Scientist: The target is a bacterial antibiotic biosynthesis monooxygenase: MTEPRLVIWVEFTLQPGTREQFLDSVKRNAASSVQGEPGCRRFDVMVPQDGEDTVNLYEIYDDEAAFQAHLQTPHFAKFKSTVTEMILDQKIARLNVWENV

The starting antibody Fv, numbered sequentially along each chain, is: VH: DVQLQESGPSLVKPSQTLSLTCSVTGDSITRAPWSWIRKFPGNRLEYMGYVDASGRTVYNPSLKSRISITRDTSKNQYYLDLNSVTTEDTATYYCANRVLKYWGQGTLVTVSA VL: DIVLTQSPATLSVTPGNSVSLSCRASQSVFEVLHWYQQKSHESPRLLIKAATTLMSGIPSRFSGSGSGTDFTLSINSVETEDFGMYFCQQDLSEPYTFGGGTKLEIK

Computed backbone of the complex, before any changes:
């Protein structure tokens, strides 16, 4: 592995009853990120099979600079301003791609 | 409705730890993130940090080595500890929710010998 | 850190006139900018979230505009209960920061 990409794994826990609104906002952020950021390779929005009021994100960037660029986009700012009061808890993990199959 | 109220000493000596309590009623502290803010003489506000529903904390880097935000979910309270205070820590301290919509009444803490 | 600069520091106005308060960010915060009012001996009160969204229970004479680095809080026909401090705040980027405030006072 000569050029490992950065994975951002996010787990959100949300205020009860807000998941549909959160999903609507985050899906627009995900689409804008993949379409408009040269350094964003993937942005999956997932719901746990057994979870209520939770959403997981699987994001792949070229590197940390690409992730920092994502945080400075208008679509990220719009997402944040829309959803901040819905979020009870947020966990973020950074991983390096070990094997690109 | 959610109500917050600060409590603690109004006078702390330099080099001591400033310790405040925020009592929350009308919701469980495990269901929202909760913040501490302070207002200095001269009307400058500083966001000090917050604790989220899982107990994770985020602190202003200017305070990182001195600040601790903790909670007691059985009492529905969260706490501010600020170590090694100086007279420059004299301020009115507020507890508030993460989005700063609900605020406590504020408590003036004076750091003086 | 994102610095928010508010101007003017003090604004004197006769009740019934309109005013605009400025907040300038040292780098773009897009629309992630909030406005607070603090009257004497009271806690801050959220007026406007996300640059333009008027909070429930806030009089319609208050409005917000701007994005990026330049933001304005407007008060049409100032009333006597409007006198006090006004602060802008960003929570796009940690550490979250406040502006230095504008004091609105009777002329």
């Amino acid at each position: 592995m000569t050029e490992p990409r950065l994975v951002i794994w996010v787990e959100f826990t949300l205020q009860p009853g807000t998941r549909e609104q959160f999903l609507d906002s985050v899906k627009r952020n995900a689409a804008s990120s993949v379409q408009g950021e040269p350094g964003c390779r993937r942005f999956d929005v997932m719901v746990p099979q057994d979870g209520e009021d939770t959403v997981n994100l699987y994001e792949i960037y070229d590197d940390e600079a690409a992730f920092q660029a994502h945080l400075q986009t208008p679509h990220f700012a719009k997402f944040k301003s829309t959803v901040t009061e819905m979020i009870l808890d947020q966990k973020i993990a950074r991983l390096n791609v070990w094997e690109n199959v | 409705d959610v109500q917050l109220q600060e409590s603690g000493p109004s006078l702390v000596k330099p080099s001591q730890t400033l310790s405040l309590t925020c009592s929350v009623t009308g919701d469980s502290i495990t269901r929202a993130p909760w913040s501490w803010i302070r207002k200095f003489p001269g009307n400058r506000l500083e966001y000090m940090g917050y604790v989220d529903a899982s107990g994770r904390t985020v602190y202003n880097p200017s305070l990182k080595s001195r600040i601790s935000i903790t909670r007691d979910t059985s009492k529905n309270q969260y706490y501010l500890d600020l170590n090694s205070v100086t007279t420059e820590d004299t301020a009115t301290y507020y507890c508030a929710n993460r989005v700063l919509k609900y605020w406590g009444q504020g408590t003036l803490v004076t750091v003086s010998a | 850190d994102i610095v928010l600069t508010q101007s003017p520091a003090t604004l004197s106005v006769t009740p019934g006139n309109s005013v605009s308060l400025s907040c300038r960010a040292s780098q773009s915060v897009f629309e992630v900018l909030h406005w607070y009012q603090q009257k004497s001996h009271e806690s801050p009160r959220l007026l406007i979230k996300a640059a333009t969204t008027l909070m429930s229970g806030i009089p319609s004479r208050f409005s917000g505009s701007g994005s990026g680095t330049d933001f304005t809080l407007s008060i049409n026909s100032v009333e006597t209960e409007d006198f006090g401090m006004y602060f802008c705040q960003q929570d796009l980027s940690e550490p979250y920061t406040f502006g230095g405030g504008t004091k609105l006072e009777i002329k």

Colleague: All the structures and binding outcomes here come from computation, not measurement.

Scientist: What happens with VL F30I and V32P, both in CDR-L1?

Colleague: The starting design has no reliable placement on the target, so neither old residue has known contacts. Predicted binding is weaker. The variant cannot be placed either, leaving the cause unclear.

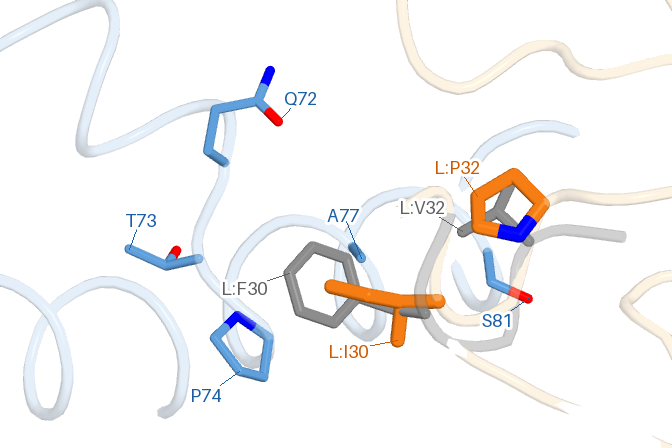
VL F30I and V32P with target Gln72, Pro74, Ala77 and Ser81; old side chains are gray, new ones orange and target residues blue. Throughout, dashed lines are the polar contacts of just the one model drawn; only those that persist from model to model count as bonds in the text.

Scientist: How about VL Y96R, in CDR-L3?

Colleague: Tyr96 has no assignable partner, and the predicted effect is negative. An aromatic ring gives way to a flexible positive side chain, but no dependable pose shows why that matters.

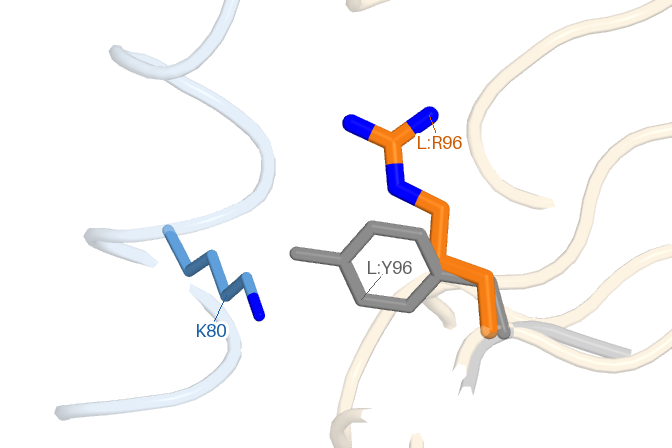
VL Y96R with target Lys80.

Scientist: And VH P33K in CDR-H1 with VH R56G in CDR-H2?

Colleague: The contacts of Pro33 and Arg56 are unknown. This variant underperforms in silico, and its position remains uncertain. Either replacement could loosen its loop, though that is only a guess.

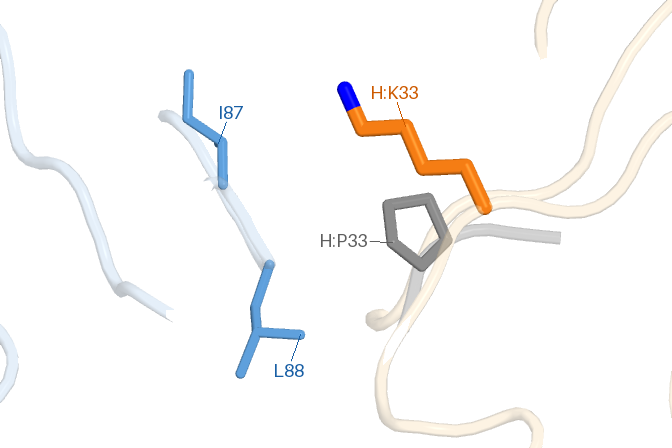
VH P33K with target Ile87 and Leu88.

Scientist: What do VL Q27T and F30T do to CDR-L1?

Colleague: Again the old residues have no established partners. Predicted binding is reduced, with no trustworthy pose. Both weaker CDR-L1 variants remove the Phe30 ring, but neither tests that alone.

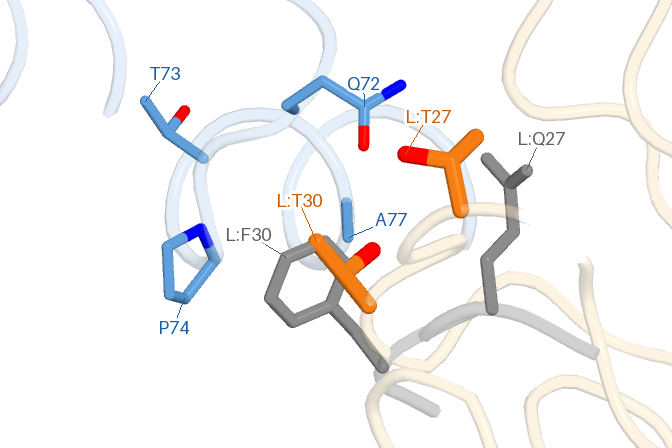
VL Q27T and F30T with target Gln72, Thr73, Pro74 and Ala77.

Scientist: What about VH R31T, in CDR-H1?

Colleague: What Arg31 touches is unresolved. The replacement is predicted to destabilize the complex, and there are no reliable contacts to explain it. The starting design remains the parent.

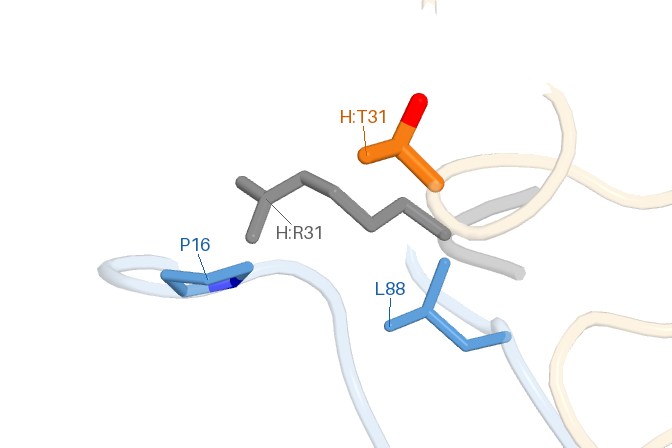
VH R31T with target Pro16 and Leu88.

Scientist: How does VH R56N fare alongside VL L92M, in CDR-L3?

Colleague: Neither Arg56 nor Leu92 has defined contacts. Predicted binding is far stronger, and this becomes the parent. The Fv now has a credible pose: VL Met92 rests against target Ala77 in a helix, and its backbone hydrogen-bonds to target Lys80. VH Asn56 makes no consistent contact. A hydrophobic side chain plausibly suits that alanine, but the gain cannot be assigned to either replacement.

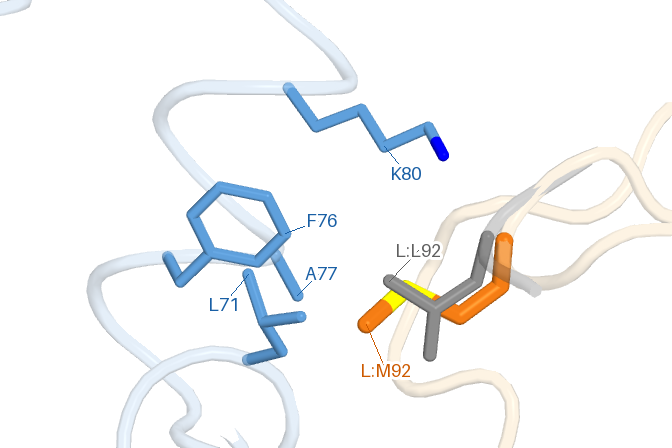
VL L92M with target Leu71, Phe76, Ala77 and Lys80.

Scientist: On that parent, what about VH P33W with D52N?

Colleague: Pro33 lies against target Leu88, and Asp52, in CDR-H2, against target Asp89. Predicted binding is weaker. Trp33 contacts target Ile87 and Leu88 and hydrogen-bonds to their backbone, while Asn52 hydrogen-bonds to Asp89. However, VL Glu31 leaves target Lys78, and VL framework residue Lys49 loses its salt bridge to target Glu85. The local gains may come at the price of shifting VL.

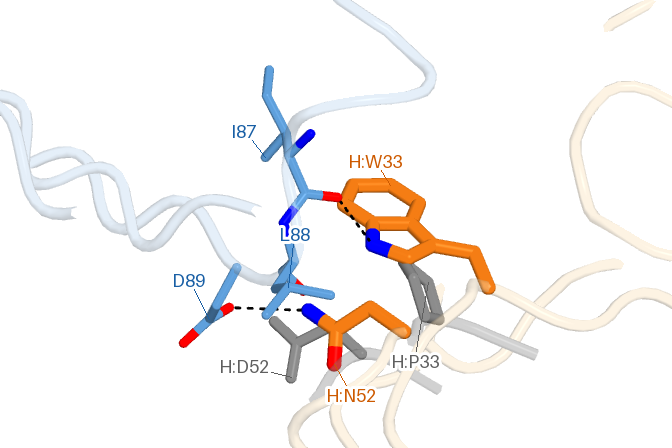
VH P33W and D52N with target Ile87, Leu88 and Asp89.

Scientist: Suppose we combine VL E31D, in CDR-L1, with VL M92L?

Colleague: Glu31 touches target Lys78 and hydrogen-bonds to Ser81; Met92 contacts target Ala77 and Lys80. The predicted effect is strongly negative, and the pose becomes unreliable. Aspartate keeps the charge but may be too short to reach Ser81, although the replacements are not separated.

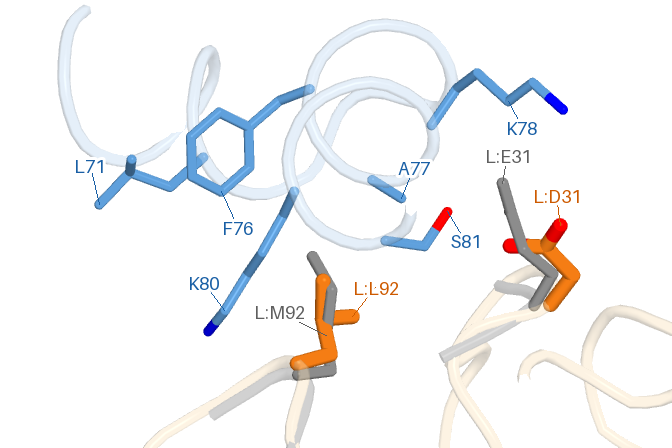
VL E31D and M92L with target Ala77, Lys78, Lys80 and Ser81.

Scientist: And VL E31I with E94T?

Colleague: Glu31 has those same partners, while Glu94, in CDR-L3, has no regular one. The variant badly underperforms in silico and loses its defined placement. Isoleucine's side chain cannot hydrogen-bond to target Ser81, which may contribute, as may removing negative charge near the target's lysines.

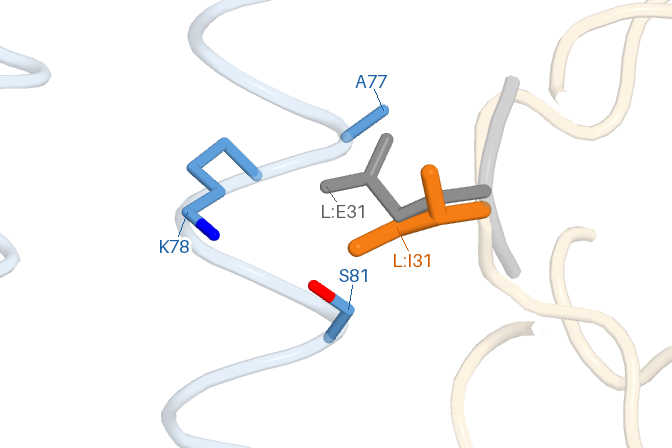
VL E31I, overlaid on the parent's pose, with target Ala77, Lys78 and Ser81.

Scientist: What does VL M55E do in CDR-L2?

Colleague: Met55 makes no lasting contact with the target. Predicted binding is essentially unchanged. Glu55 finds no partner either, so the position probably lies outside the interface. The parent keeps methionine.

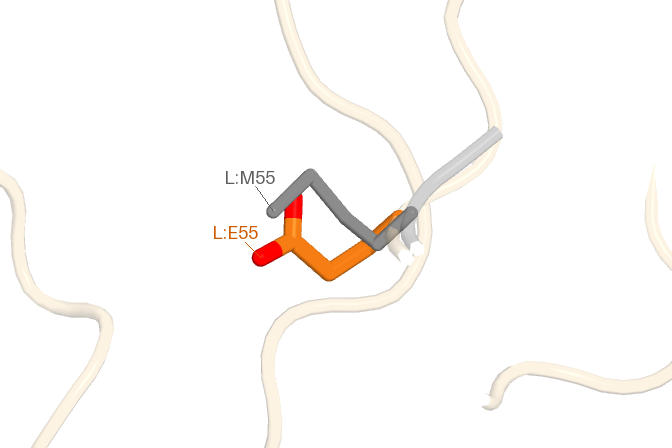
VL M55E, with no target residue near enough to draw.

Scientist: How about VL F30Y with M92L?

Colleague: Phe30 covers target Gln72, Thr73, Pro74 and Ala77, and Met92 shares Ala77 while bonding to Lys80. Predicted binding is sharply reduced, and no convincing pose survives. Tyrosine's added hydroxyl may fit poorly where the ring sits, but this pair cannot establish that.

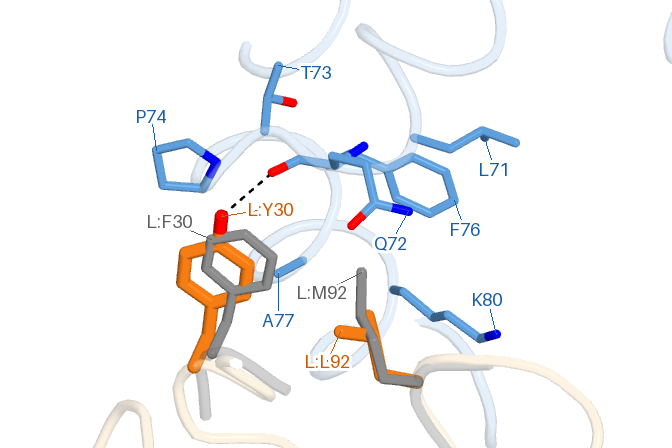
VL F30Y and M92L with target Gln72, Thr73, Pro74, Ala77 and Lys80.

Scientist: And VL E31G with M92L?

Colleague: The old contacts are again target Lys78 and Ser81 for Glu31, and Ala77 and Lys80 for Met92. The pair is predicted to destabilize the complex greatly, leaving its arrangement uncertain. Glycine has no side chain to reach Ser81 and could also make the loop floppier.

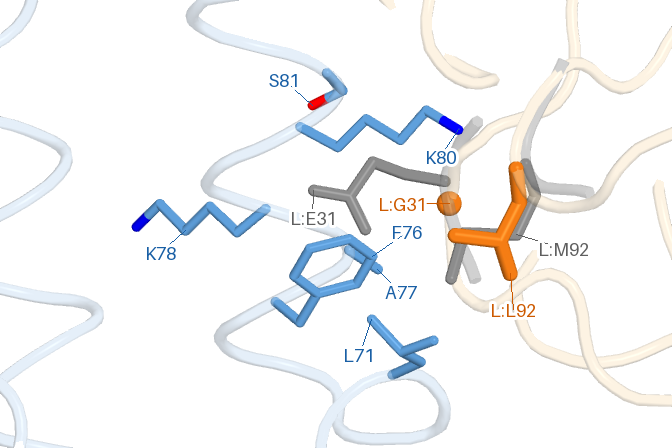
VL E31G and M92L with target Ala77, Lys78, Lys80 and Ser81.

Scientist: What about VH A53W, in CDR-H2, with VL E31Q?

Colleague: Ala53 sits against target Leu88, in a strand, and their backbones share a hydrogen bond. Glu31 meets target Lys78 and Ser81. Predicted binding is much weaker, and the Fv can no longer be placed reliably. Tryptophan may crowd the backbone pairing, while glutamine removes a charge. Every variant lacking Glu31 fares poorly, though each carries another replacement.

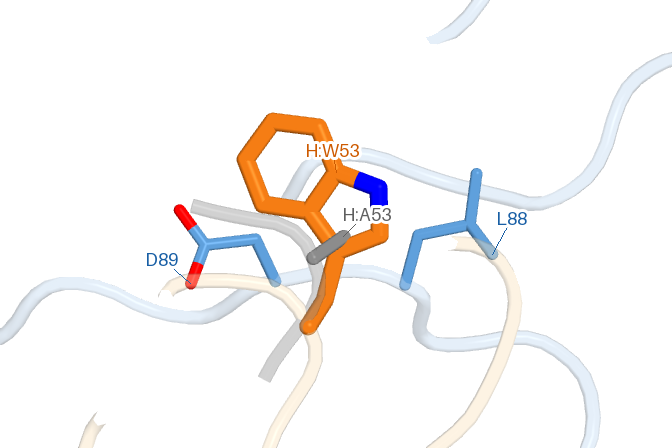
VH A53W with target Leu88 and Asp89.

Scientist: How does VH G55E, in CDR-H2, compare?

Colleague: Gly55 has no consistent target partner. The variant outperforms the parent in silico and takes its place. Glu55 has no such partner either, so contacts do not explain the gain; an effect on loop shape or overall charge is possible.

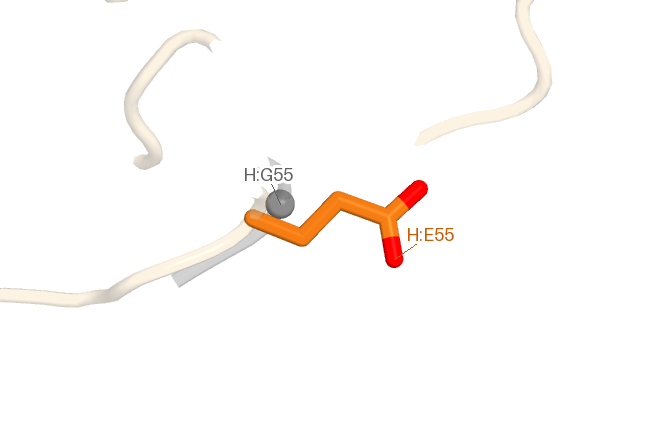
VH G55E, with no target residue within drawing range.

Scientist: From there, what do VH D52Y and VL M92L give?

Colleague: Asp52 presses against target Asp89, putting like charges together. Met92 now touches target Phe76 as well as Ala77, with its backbone bonded to Lys80. Predicted binding is improved, making this the parent.

Tyr52 lies against target Asp89 and Gln90 and hydrogen-bonds to Gln90, plausibly exchanging repulsion for useful contact. Leu92 keeps methionine's contacts, and VL Tyr96 gains a hydrogen bond to target Lys80. Meanwhile VH Pro33, VH Val99 and VL Glu31 come away from target Leu88, Thr84 and Lys78, respectively. Neither replacement is isolated, but leucine is evidently tolerated here, which casts suspicion on its earlier companions at VL 30 and 31.

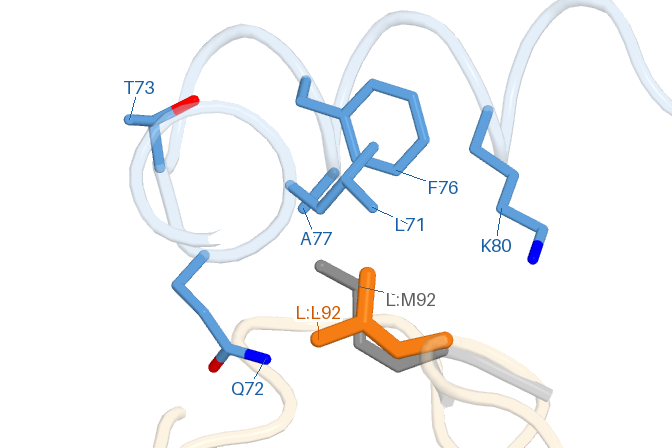
VL M92L with target Phe76, Ala77 and Lys80.

Scientist: What happens with VH Y52D and S54R, both in CDR-H2?

Colleague: Tyr52 engages target Asp89 and Gln90, and Ser54 hydrogen-bonds to Asp89. Predicted binding drops steeply. Arg54 does contact Asp89, forms salt bridges with it and target Glu11, and hydrogen-bonds to target Thr13. The Thr84 and Lys78 contacts also return. But Asp52 touches only Asp89, and VL Tyr96 loses target Lys80. The new bridges apparently fail to compensate, or arginine itself disturbs the fit.

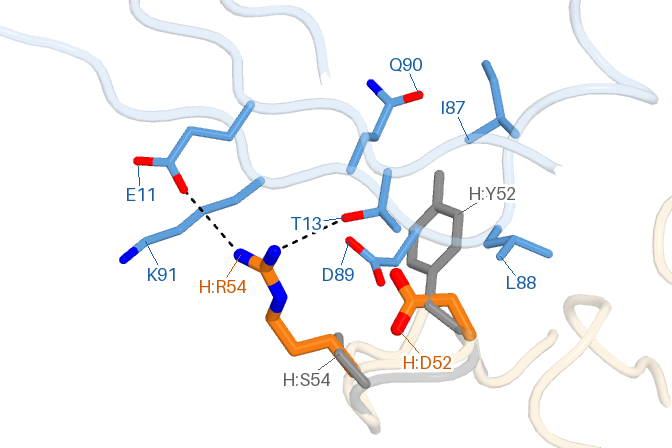
VH Y52D and S54R with target Glu11, Thr13, Asp89 and Gln90.

Scientist: And VL D91W, in CDR-L3?

Colleague: The Asp91 backbone hydrogen-bonds to target Lys80. The predicted effect is large and negative. Trp91 only grazes Lys80, and VL Leu92 loses target Phe76. VH Arg98 no longer sits near Lys80, yet relieving that charge clash is not enough. The bulky ring probably displaces the loop, and losing an acid near the lysine may add to the cost.

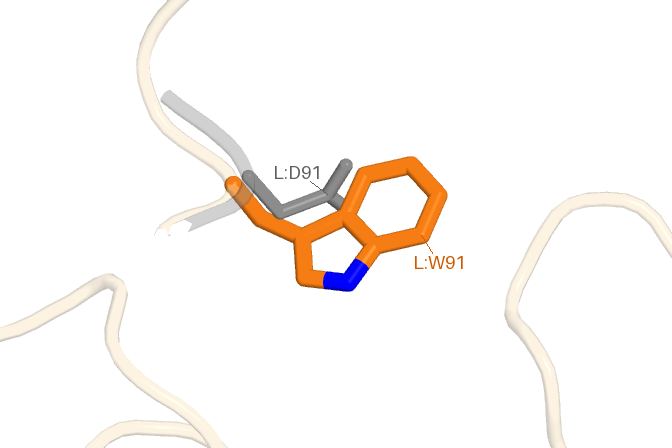
VL D91W, with no target residue close enough to show.

Scientist: Which design is best overall?

Colleague: The one carrying VH D52Y, G55E and R56N, with VL back at its starting sequence. It has a confidently modelled interface and far stronger predicted binding than the start: VH: DVQLQESGPSLVKPSQTLSLTCSVTGDSITRAPWSWIRKFPGNRLEYMGYVYASENTVYNPSLKSRISITRDTSKNQYYLDLNSVTTEDTATYYCANRVLKYWGQGTLVTVSA VL: DIVLTQSPATLSVTPGNSVSLSCRASQSVFEVLHWYQQKSHESPRLLIKAATTLMSGIPSRFSGSGSGTDFTLSINSVETEDFGMYFCQQDLSEPYTFGGGTKLEIK

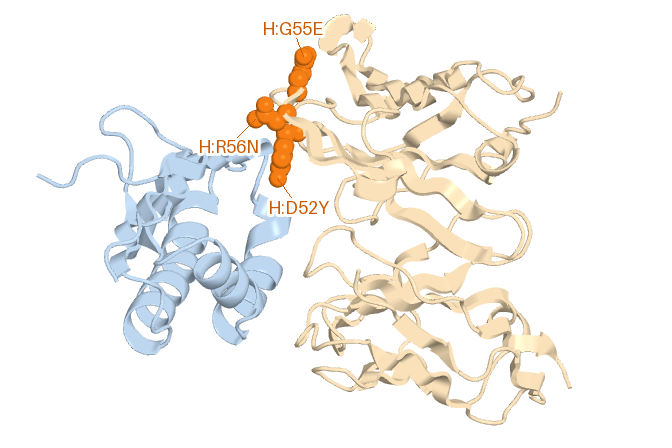
The final complex, with the target pale blue, the binder pale orange and side chains that differ from the start as orange spheres.

Scientist: So what does this target want from a binder?

Colleague: The predictions favor gripping its helical face and nearby strand together. On the helical side, they favor phenylalanine at VL 30 over target Gln72 through Pro74 and Ala77, with VL Val32 and a hydrophobic leucine or methionine at VL 92 also against Ala77. Target Lys80 bonds to the backbones of VL Asp91 and Leu92, and to VL Tyr96. Polar partners complete this side: VL Gln27 for target Gln72, VL Glu31 for Ser81, and VL Lys49 for Glu85, which VH Val99 also touches.

At the strand, they favor tyrosine at VH 52 against target Asp89 and Gln90, a small VH Ala53 pairing with the Leu88 backbone, and VH Ser54 bonding to Asp89. VH Arg31 adds a backbone bond to target Gln15. VH Glu55 and Asn56 belong to the favored design without an evident contact role.

The predictions argue against tryptophan at VL 91 and, less certainly because the replacements come in pairs, against bulk at VH 33 or 53, an acid at VH 52, and replacing VL Phe30 or Glu31. They also disfavor winning local bonds while disturbing VL's hold on the helix.